# Fitting a nanobody to a Paraburkholderia nickel-binding protein

An arginine on one helix stood out in the binding site on this target, a nickel-binding protein from Paraburkholderia. The starting nanobody surrounded it with acidic and polar side chains, while its CDR3 loop reached across a neighboring patch of phenylalanines and valines. Every structure and binding outcome described here was computed, not measured.

Target sequence: MSYVVVERSFPTPQSDADLSVVEDRLAACSDLHGIVWKRSVVSIDRMHMICEYEAPDAETVRKVQREGSSVFDHIWSGDVIES

Starting nanobody: QVQLAETGGGLVQPGGARTLSCAASESITNINITGWYRQAPGKPRELVAEINRRGIIDYGDSLKGRFTISRDNAANTVNLQMNNLAPEDTALYYCNALLADGTIAIDYWGQGTQVTVSS

The predicted pose of the binder on its target:
């Protein structure tokens, strides 16, 4: 299992309703592939977002993002460092 | 609507090199991700390499450091340099573009260009 980060940039500001559609589209396929959403951070201007997952690897996350027609700019694996 | 046209495929001897080129109908600086996928017979399509608007590159796990993606903004092309080719690299190579429309990403695909490495 890995910790995977998905970075997203949107062409316009996104409402909470717009963003919830993203996770709804991803839910079934994410569950099938063992991907667990941990948290997301949305920029104040609502145009940039980071989503964090526990997943088998970044490639599995990329596959699911593509199948769910999700906007992403970069997907990478990392280690969590907490304060 | 983004149209993508691949060139550069063909027959290659083992150990050989090839450069694939993808011309886009839209400015690649406005496309979230452009890249290359491949599909061998009987296998799922897999990522080879992709590059985002900031120039950040991700390579597929099977690449083994032999492939390099680059972007030519002046020619509006995304190029894949393949070195030390082996029979396992035989596949139909597709150019791909991922473009955001709100929270939905739209994938555009080229027709593909065949690369065949003789055994």
């Amino acid at each position: 299992m890995s910790y995977v980060v998905v970075e997203r940039s949107f062409p316009t500001p996104q409402s909470d309703a717009d963003l919830s559609v993203v996770e709804d589209r991803l839910a079934a396929c994410s569950d099938l592939h063992g991907i667990v959403w941990k948290r997301s951070v949305v920029s104040i201007d609502r145009m940039h977002m980071i989503c964090e997952y526990e997943a088998p690897d970044a490639e599995t996350v990329r596959k699911v993002q593509r199948e769910g027609s999700s906007v992403f700019d970069h997907i990478w694996s990392g280690d969590v460092i907490e304060s | 609507q983004v149209q993508l046209a691949e060139t550069g495929g063909g027959l290659v001897q083992p150990g050989g090199a090839r450069t694939l080129s993808c011309a886009a109908s839209e400015s690649i600086t406005n496309i979230n991700i452009t890249g290359w996928y491949r599909q061998a017979p009987g296998k799922p399509r897999e990522l080879v390499a992709e590059i985002n608007r900031r120039g950040i590159i991700d390579y597929g796990d099977s690449l083994k450091g032999r492939f390099t993606i680059s972007r030519d903004n002046a020619a509006n092309t995304v190029n894949l340099q393949m070195n030390n080719l082996a029979p396992e690299d035989t596949a139909l190579y597709y150019c791909n573009a991922l473009l955001a429309d709100g929270t939905i990403a739209i994938d555009y695909w080229g027709q593909g260009t065949q690369v065949t490495v003789s055994s």

Residues are numbered sequentially along each chain, without an antibody numbering scheme. Each mutant was built on and compared with the template, meaning the best design up to that point.

## 1. I56G

Replacing Ile56 in CDR2 with glycine was predicted to impair binding. The isoleucine had rested against the target's His74, whereas glycine, with no side chain, made no lasting contact. The binder's Asp58 gained a hydrogen bond to the backbone of target Ile75, but this apparently did not make up for the lost packing. The starting design remained the template.

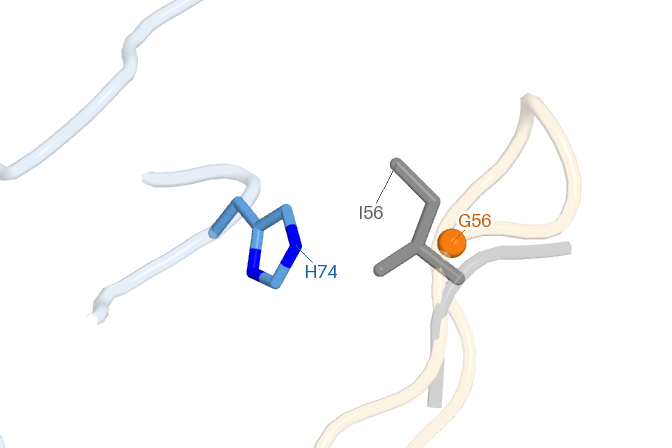
I56G beside His74, with the old side chain in gray, the new residue in orange and the target's residues in blue. Each close-up shows one of several predicted models, with close polar atoms joined by dashes; the description keeps to bonds found in a majority of the models.

## 2. T103I

The CDR3 mutation T103I scored level with the template and was not kept. Threonine had lain against the target's Phe10, Gln14, Asp18 and Val22, and the more hydrophobic isoleucine reached Leu19 as well. Its backbone hydrogen bond moved from target Arg25 to Gln14, while the binder's Asp58 lost its hydrogen bond to target His74. The gains and losses may have canceled.

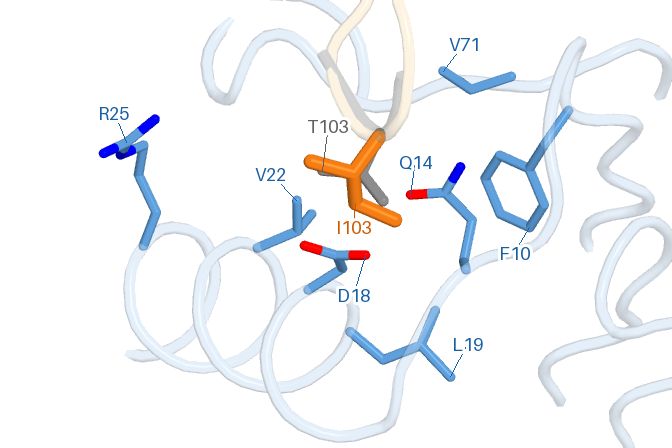
T103I among target residues Phe10, Gln14, Asp18, Leu19, Val22 and Arg25.

## 3. N96W and T103K

Together, N96W and T103K in CDR3 came out far behind in the prediction. Asn96 had hydrogen-bonded to the target's Arg66, the prominent arginine of the site, and Thr103 had occupied a partly hydrophobic patch. The mutant could not be placed reliably on the target, so its contacts were unknown. A bulky ring beside Arg66 or a charge in that patch could have been responsible.

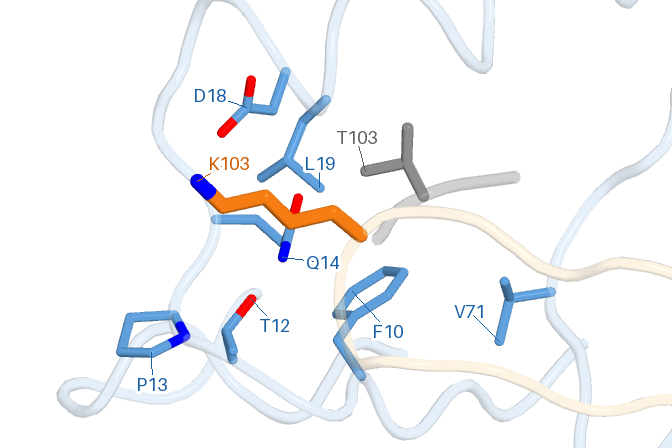
T103K, with the mutant laid onto the template's pose, near target Phe10, Gln14, Asp18, Leu19 and Val71.

## 4. R53K

Exchanging Arg53 in CDR2 for lysine left predicted binding essentially unchanged, and the template stayed. The arginine had only grazed the target's Ser9 and Asp73, and lysine found no consistent partner. Elsewhere, the binder's Ala105 gained contact with target Ser69. A swap that preserved charge at the rim of the interface probably had little to disturb.

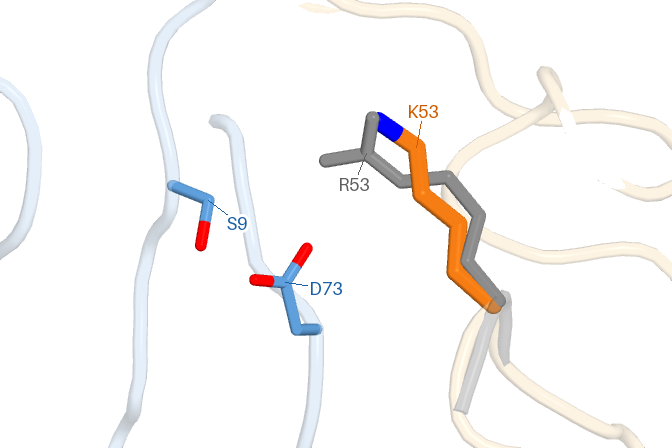
R53K next to target Ser9 and Asp73.

## 5. I33L and T103L

The combination of I33L in CDR1 and T103L in CDR3 scored below the template. Leu33 touched the target's Phe72 and Asp73, just as isoleucine had. Leu103 still met target Gln14, Asp18 and Val22, but lost Phe10 and the backbone hydrogen bond to Arg25. Both mutations moved a side-chain branch farther from the backbone, which may have loosened the fit, though neither was tested alone.

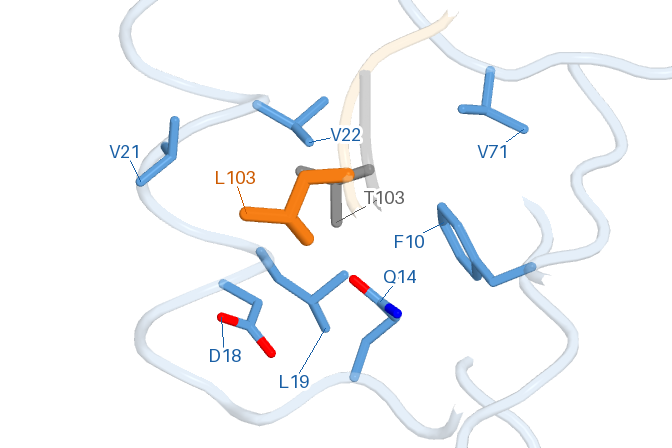
T103L with target Phe10, Gln14, Asp18 and Val22 among the surrounding residues.

## 6. T103W

Tryptophan in place of the binder's Thr103 was computed to be unfavorable. It kept threonine's packing partners on the target, added Val21 and hydrogen-bonded to Asp18. However, the backbone hydrogen bond to target Arg25 disappeared, as did the bond between the binder's Asn32 and target Asp73. Making room for the large ring may have shifted the nanobody at the expense of other contacts.

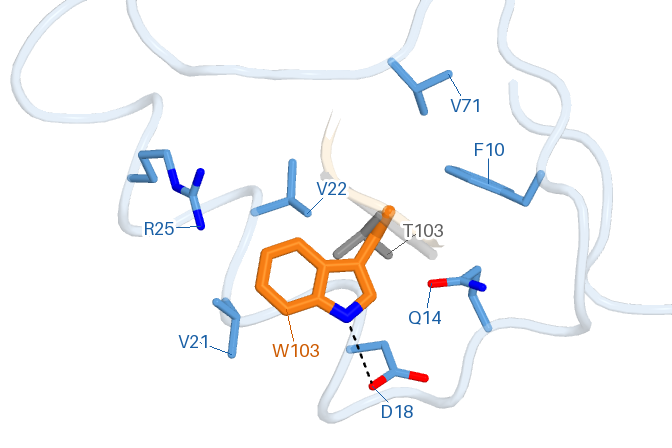
T103W among target Phe10, Gln14, Asp18, Val21, Val22 and Arg25.

## 7. N52I and D58A

The predicted effect of N52I with D58A, both in CDR2, was strongly negative. Asn52 had hydrogen-bonded to the backbone of target Asp73, while Asp58 had formed a salt bridge with target Arg62 and a hydrogen bond with His74. No dependable binding pose emerged. Neither new side chain could make those polar interactions, a likely cause, although this mutant could not separate their contributions.

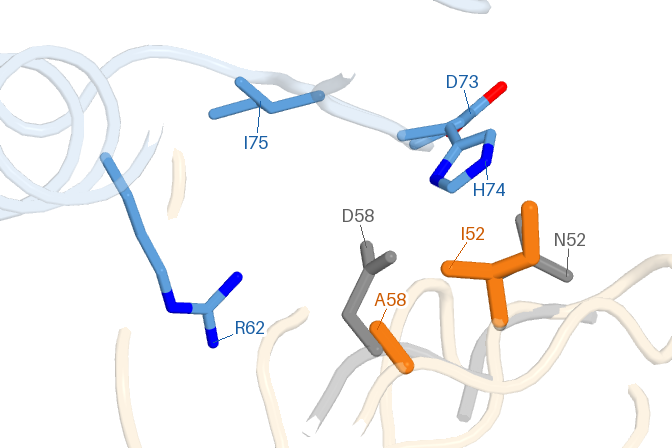
N52I and D58A opposite target Arg62, Asp73, His74 and Ile75.

## 8. G102L and T103H

Pairing G102L with T103H in CDR3 made no appreciable difference to the prediction, and neither was adopted. Leu102, like glycine before it, merely brushed the target around Phe10, Pro11 and Gln14. His103 retained only target Asp18 from threonine's set of partners. The contacts did not explain why that loss was tolerated.

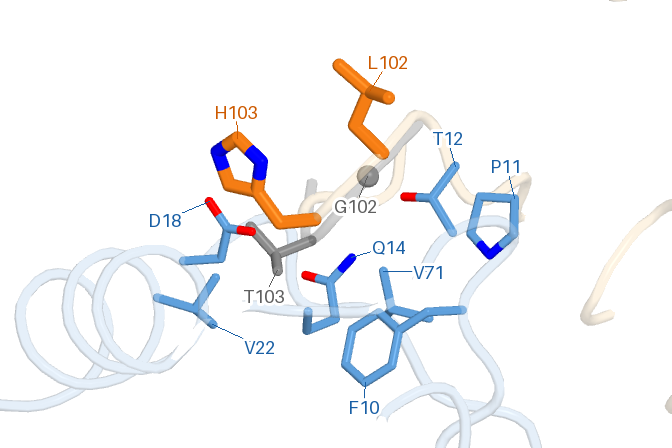
G102L and T103H near target Phe10, Pro11, Thr12, Gln14 and Asp18.

## 9. L98M

Changing Leu98 in CDR3 to methionine was predicted to improve binding. Leucine had leaned on the target's Phe72, and methionine covered both Phe72 and Val71. Its longer, unbranched side chain probably followed this hydrophobic surface more closely.

The loop also seemed to settle in: the binder's Thr103 gained a backbone-to-backbone hydrogen bond with target Val71, and its Ala105 packed against target Ser69. The binder's Asp61 came near the similarly charged Glu59 of the target, a possible cost. This mutant became the template.

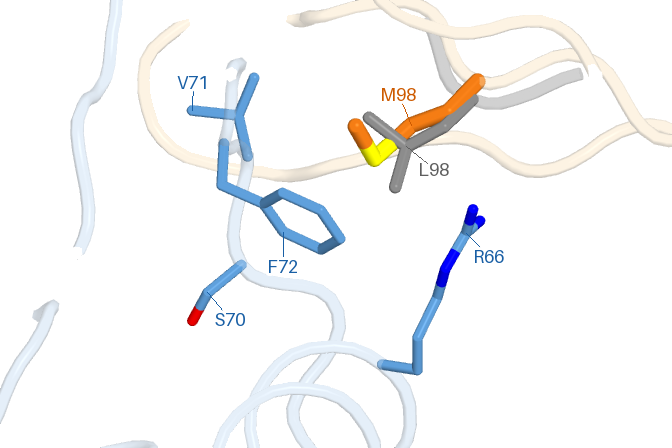
L98M beside target Arg66, Ser70, Val71 and Phe72.

## 10. A100M and D107F

With A100M and D107F in CDR3, the nanobody came out behind the new template in the prediction. Met100 touched the same target residues as alanine, Pro11 and Val71, so its extra bulk found no new partner. Phe107 traded a salt bridge with target Arg66 for packing against Arg66 and Phe72. The binder also lost Glu50's salt bridge to Arg66 and Thr103's backbone bond to Val71. Either mutation could have caused the decline.

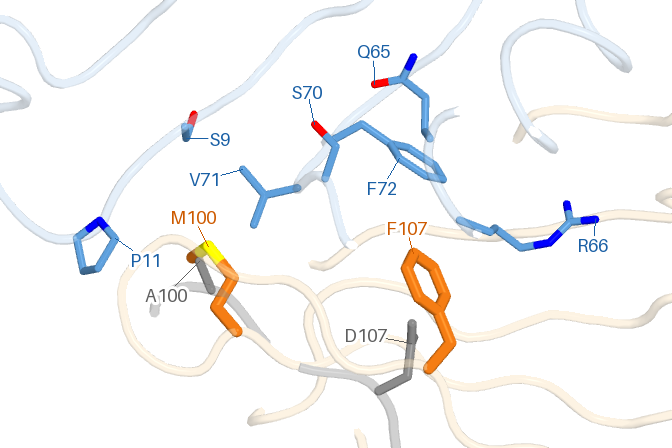
A100M and D107F with target Pro11, Arg66, Val71 and Phe72.

## 11. A105G

Trimming Ala105 in CDR3 to glycine was computed to be neutral, so alanine stayed. Without the methyl group, packing against the target's Ser69, Ser70 and Val71 vanished, but the backbone-to-backbone hydrogen bond with Ser69 survived. Target Arg25 gained a hydrogen bond from the binder's Thr103 and contact with its Ile104, which may have compensated.

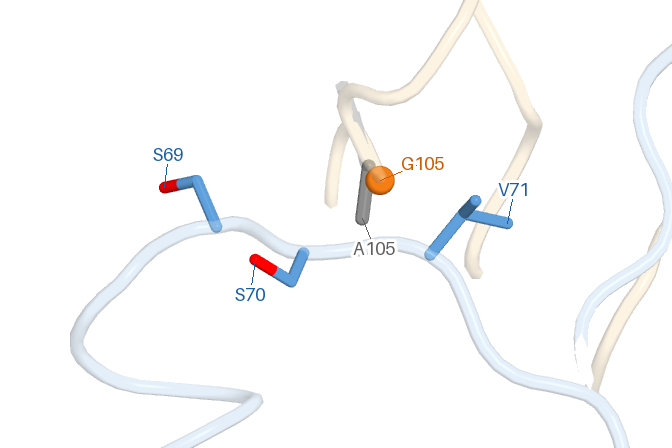
A105G alongside target Ser69, Ser70 and Val71.

## 12. D107W

The CDR3 mutant D107W scored about even with the template and was not carried forward. Tryptophan gave up the salt bridge to target Arg66 and lay against Arg66 and Phe72 instead. The binder rearranged around that arginine: Trp109 made contact, Arg45 brought a like charge close, Tyr37 lost its hydrogen bond and Glu50 its salt bridge. The binder's Asp61 also moved away from target Glu59.

Aromatic packing apparently could stand in for polar contacts here. That cast some suspicion on A100M in mutant 10, although phenylalanine and tryptophan need not behave alike.

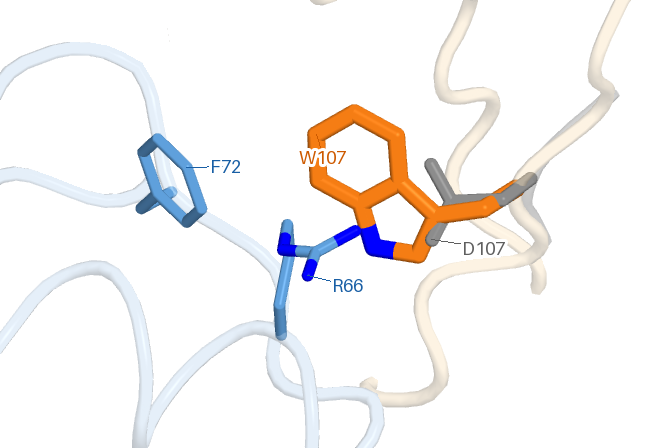
D107W next to target Arg66 and Phe72.

## 13. N52I

On its own, N52I in CDR2 scored far below the template. Isoleucine still touched the target's Asp73 but could not hydrogen-bond to its backbone, and the nearby salt bridge between the binder's Arg54 and target Glu7 was lost too. Covering a polar backbone group without offering it a partner is generally costly, and probably was here. This mutation might also have accounted for much of the result in mutant 7.

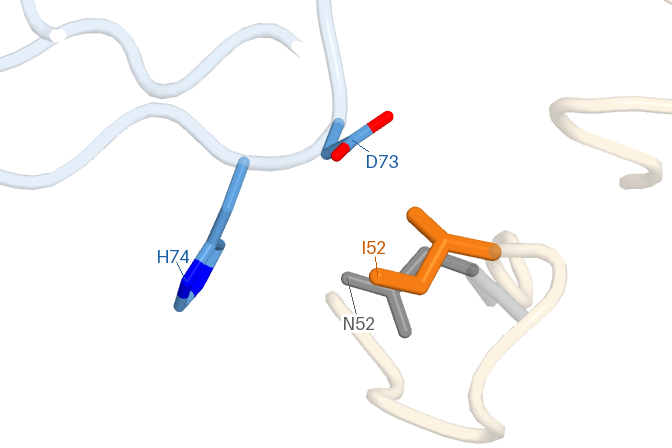
N52I beside target Asp73 and His74.

## 14. M98I

Putting isoleucine in place of Met98 in CDR3 had a negative predicted effect. It contacted the target's Arg66 instead of Val71 and Phe72. The binder also lost Glu50's salt bridge to Arg66 and Thr103's backbone bond to Val71. Since methionine had outscored both leucine and isoleucine, reach and flexibility seemed to matter beyond hydrophobicity alone.

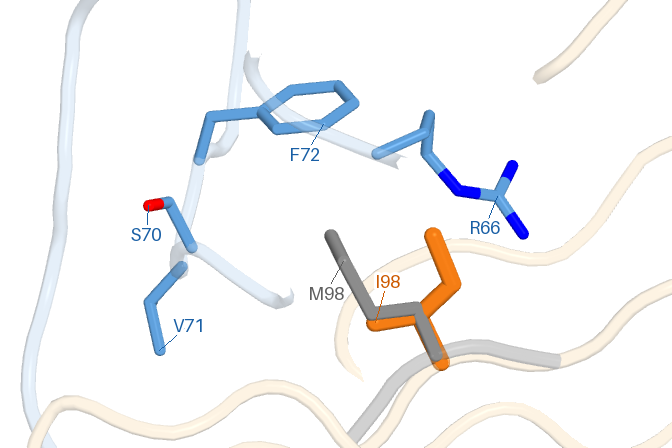
M98I with target Arg66, Ser70, Val71 and Phe72.

## 15. I33V and T103I

Combining I33V in CDR1 with T103I in CDR3 came out ahead in the prediction. The smaller Val33 kept its contacts with target Phe72 and Asp73. Ile103 nestled against target Arg8, Phe10, Leu19 and Val22, preserved the backbone bond to Val71, and exchanged the one to Arg25 for one to Gln14. The binder's Asn32 added a hydrogen bond to the backbone of target Ser9 and contact with Val71, while its Ile104 reached target Val21.

T103I alone had been neutral in mutant 2, before Met98 was present. The gain could therefore have come from Val33, from Ile103 in its new surroundings, or from both. Both mutations joined L98M in the template.

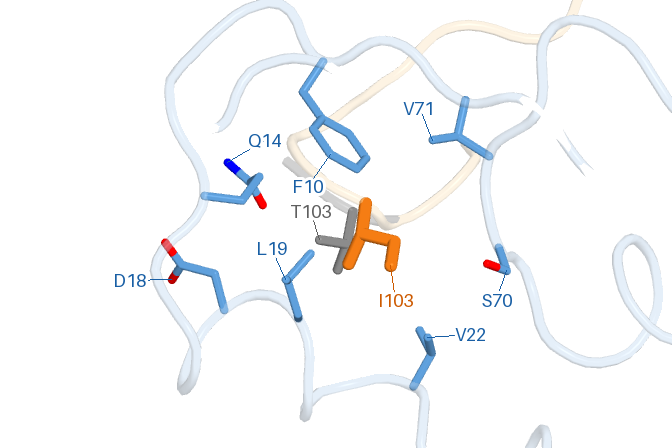
T103I among target Phe10, Gln14, Leu19, Val22 and Val71.

## 16. N32W and A105I

N32W in CDR1 together with A105I in CDR3 was computed to be highly unfavorable. Asn32 had hydrogen-bonded to the target's Ser9 backbone and to Asp73, and Ala105 had fitted closely against the target loop from Ser69 to Val71. The prediction did not settle on a trustworthy complex. Both replacements were much larger, making crowding plausible at either position.

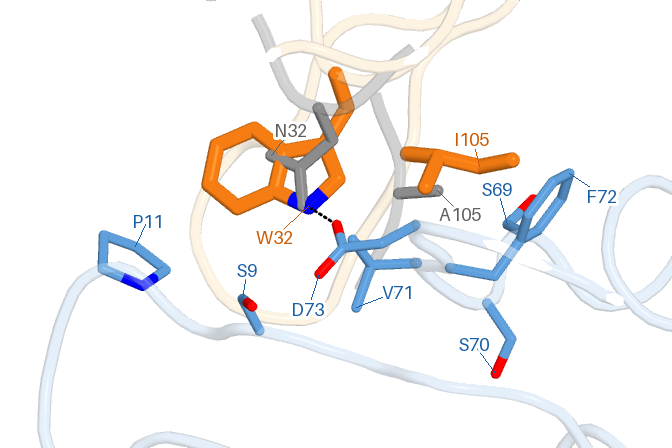
N32W and A105I near target Ser9, Ser69, Ser70, Val71 and Asp73.

## 17. A100N

The CDR3 mutation A100N was predicted to impair binding severely. Alanine had sat against the target's Pro11 and Val71. Asparagine kept Val71, lost Pro11 and hydrogen-bonded to the backbone of target Ser9, while the binder's Asn32 lost its own bond to that backbone. The new side chain seemed to displace an existing partner while bringing a polar group into a nonpolar spot.

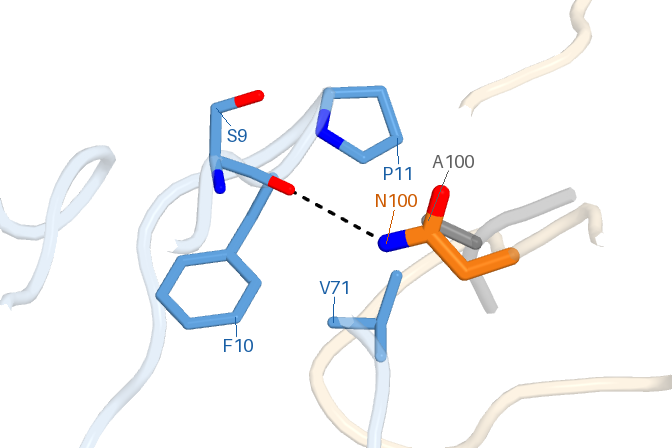
A100N beside target Ser9, Phe10, Pro11 and Val71.

## 18. N52E

Glutamate in place of Asn52 in CDR2 came out far behind in the prediction. It remained against the target's Asp73 but lost the hydrogen bond to that residue's backbone. In the framework, Tyr37 stopped packing against target Arg66 and Leu47 against target Arg62, although CDR2's Asp58 gained packing on Arg62. A negative charge beside Asp73 may have hurt, but the loss shared with N52I was the hydrogen bond, suggesting that asparagine's length and amide group suited this strand.

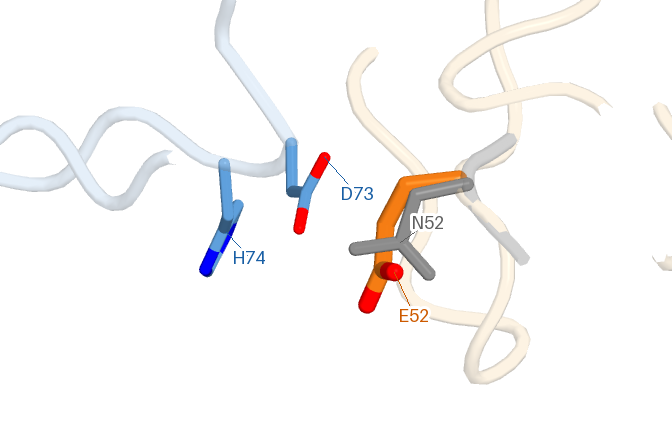
N52E next to target Asp73 and His74.

## The final design

The best design was mutant 15, carrying I33V, L98M and T103I. It scored far above the starting nanobody, and its interface was predicted with confidence.

Final sequence: QVQLAETGGGLVQPGGARTLSCAASESITNINVTGWYRQAPGKPRELVAEINRRGIIDYGDSLKGRFTISRDNAANTVNLQMNNLAPEDTALYYCNAMLADGIIAIDYWGQGTQVTVSS

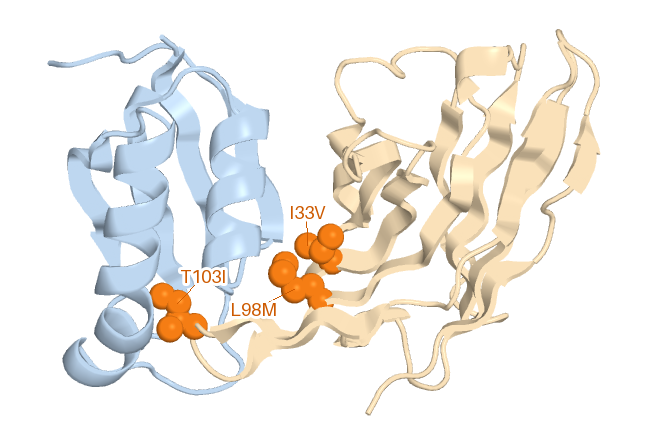
The whole final complex, with the target in pale blue, the binder in pale orange and the side chains that differ from the start as orange spheres.

## What this target wants from a binder

Along the target strand holding Asp73 and His74, the predictions favored precise polar contacts flanked by packing. The clearest preference was for asparagine at binder position 52, where both a hydrophobic and an acidic replacement were very costly. Isoleucine at 56, covering target His74, was preferred to glycine. The best model also paired the binder's Asn32 with target Ser9 and Asp73, and its Arg54 with target Glu7.

On the target's hydrophobic surface around Phe10, Val71 and Phe72, the predictions favored moderately sized nonpolar side chains: flexible methionine at binder position 98, valine at 33 combined with isoleucine at 103, and a small alanine at 100. Backbone hydrogen bonds from positions 103 and 105 tied CDR3 to the target's Val71 and Ser69.

The target's arginines were met by acidic and polar binder residues: Glu50 and Asp58 for Arg62, and Tyr37, Glu50, Asn96 and Asp107 for Arg66. Of these, only Asp107 was mutated alone, and it tolerated tryptophan. Lysine at 53 and glycine at 105 were likewise neutral.

The predictions argued against replacing Asn52, stripping the side chain from 56, or placing isoleucine at 98, asparagine at 100 or tryptophan at 103. Bulky residues at 32, 96 and 105 were also suspect, although they were tried only in double mutants.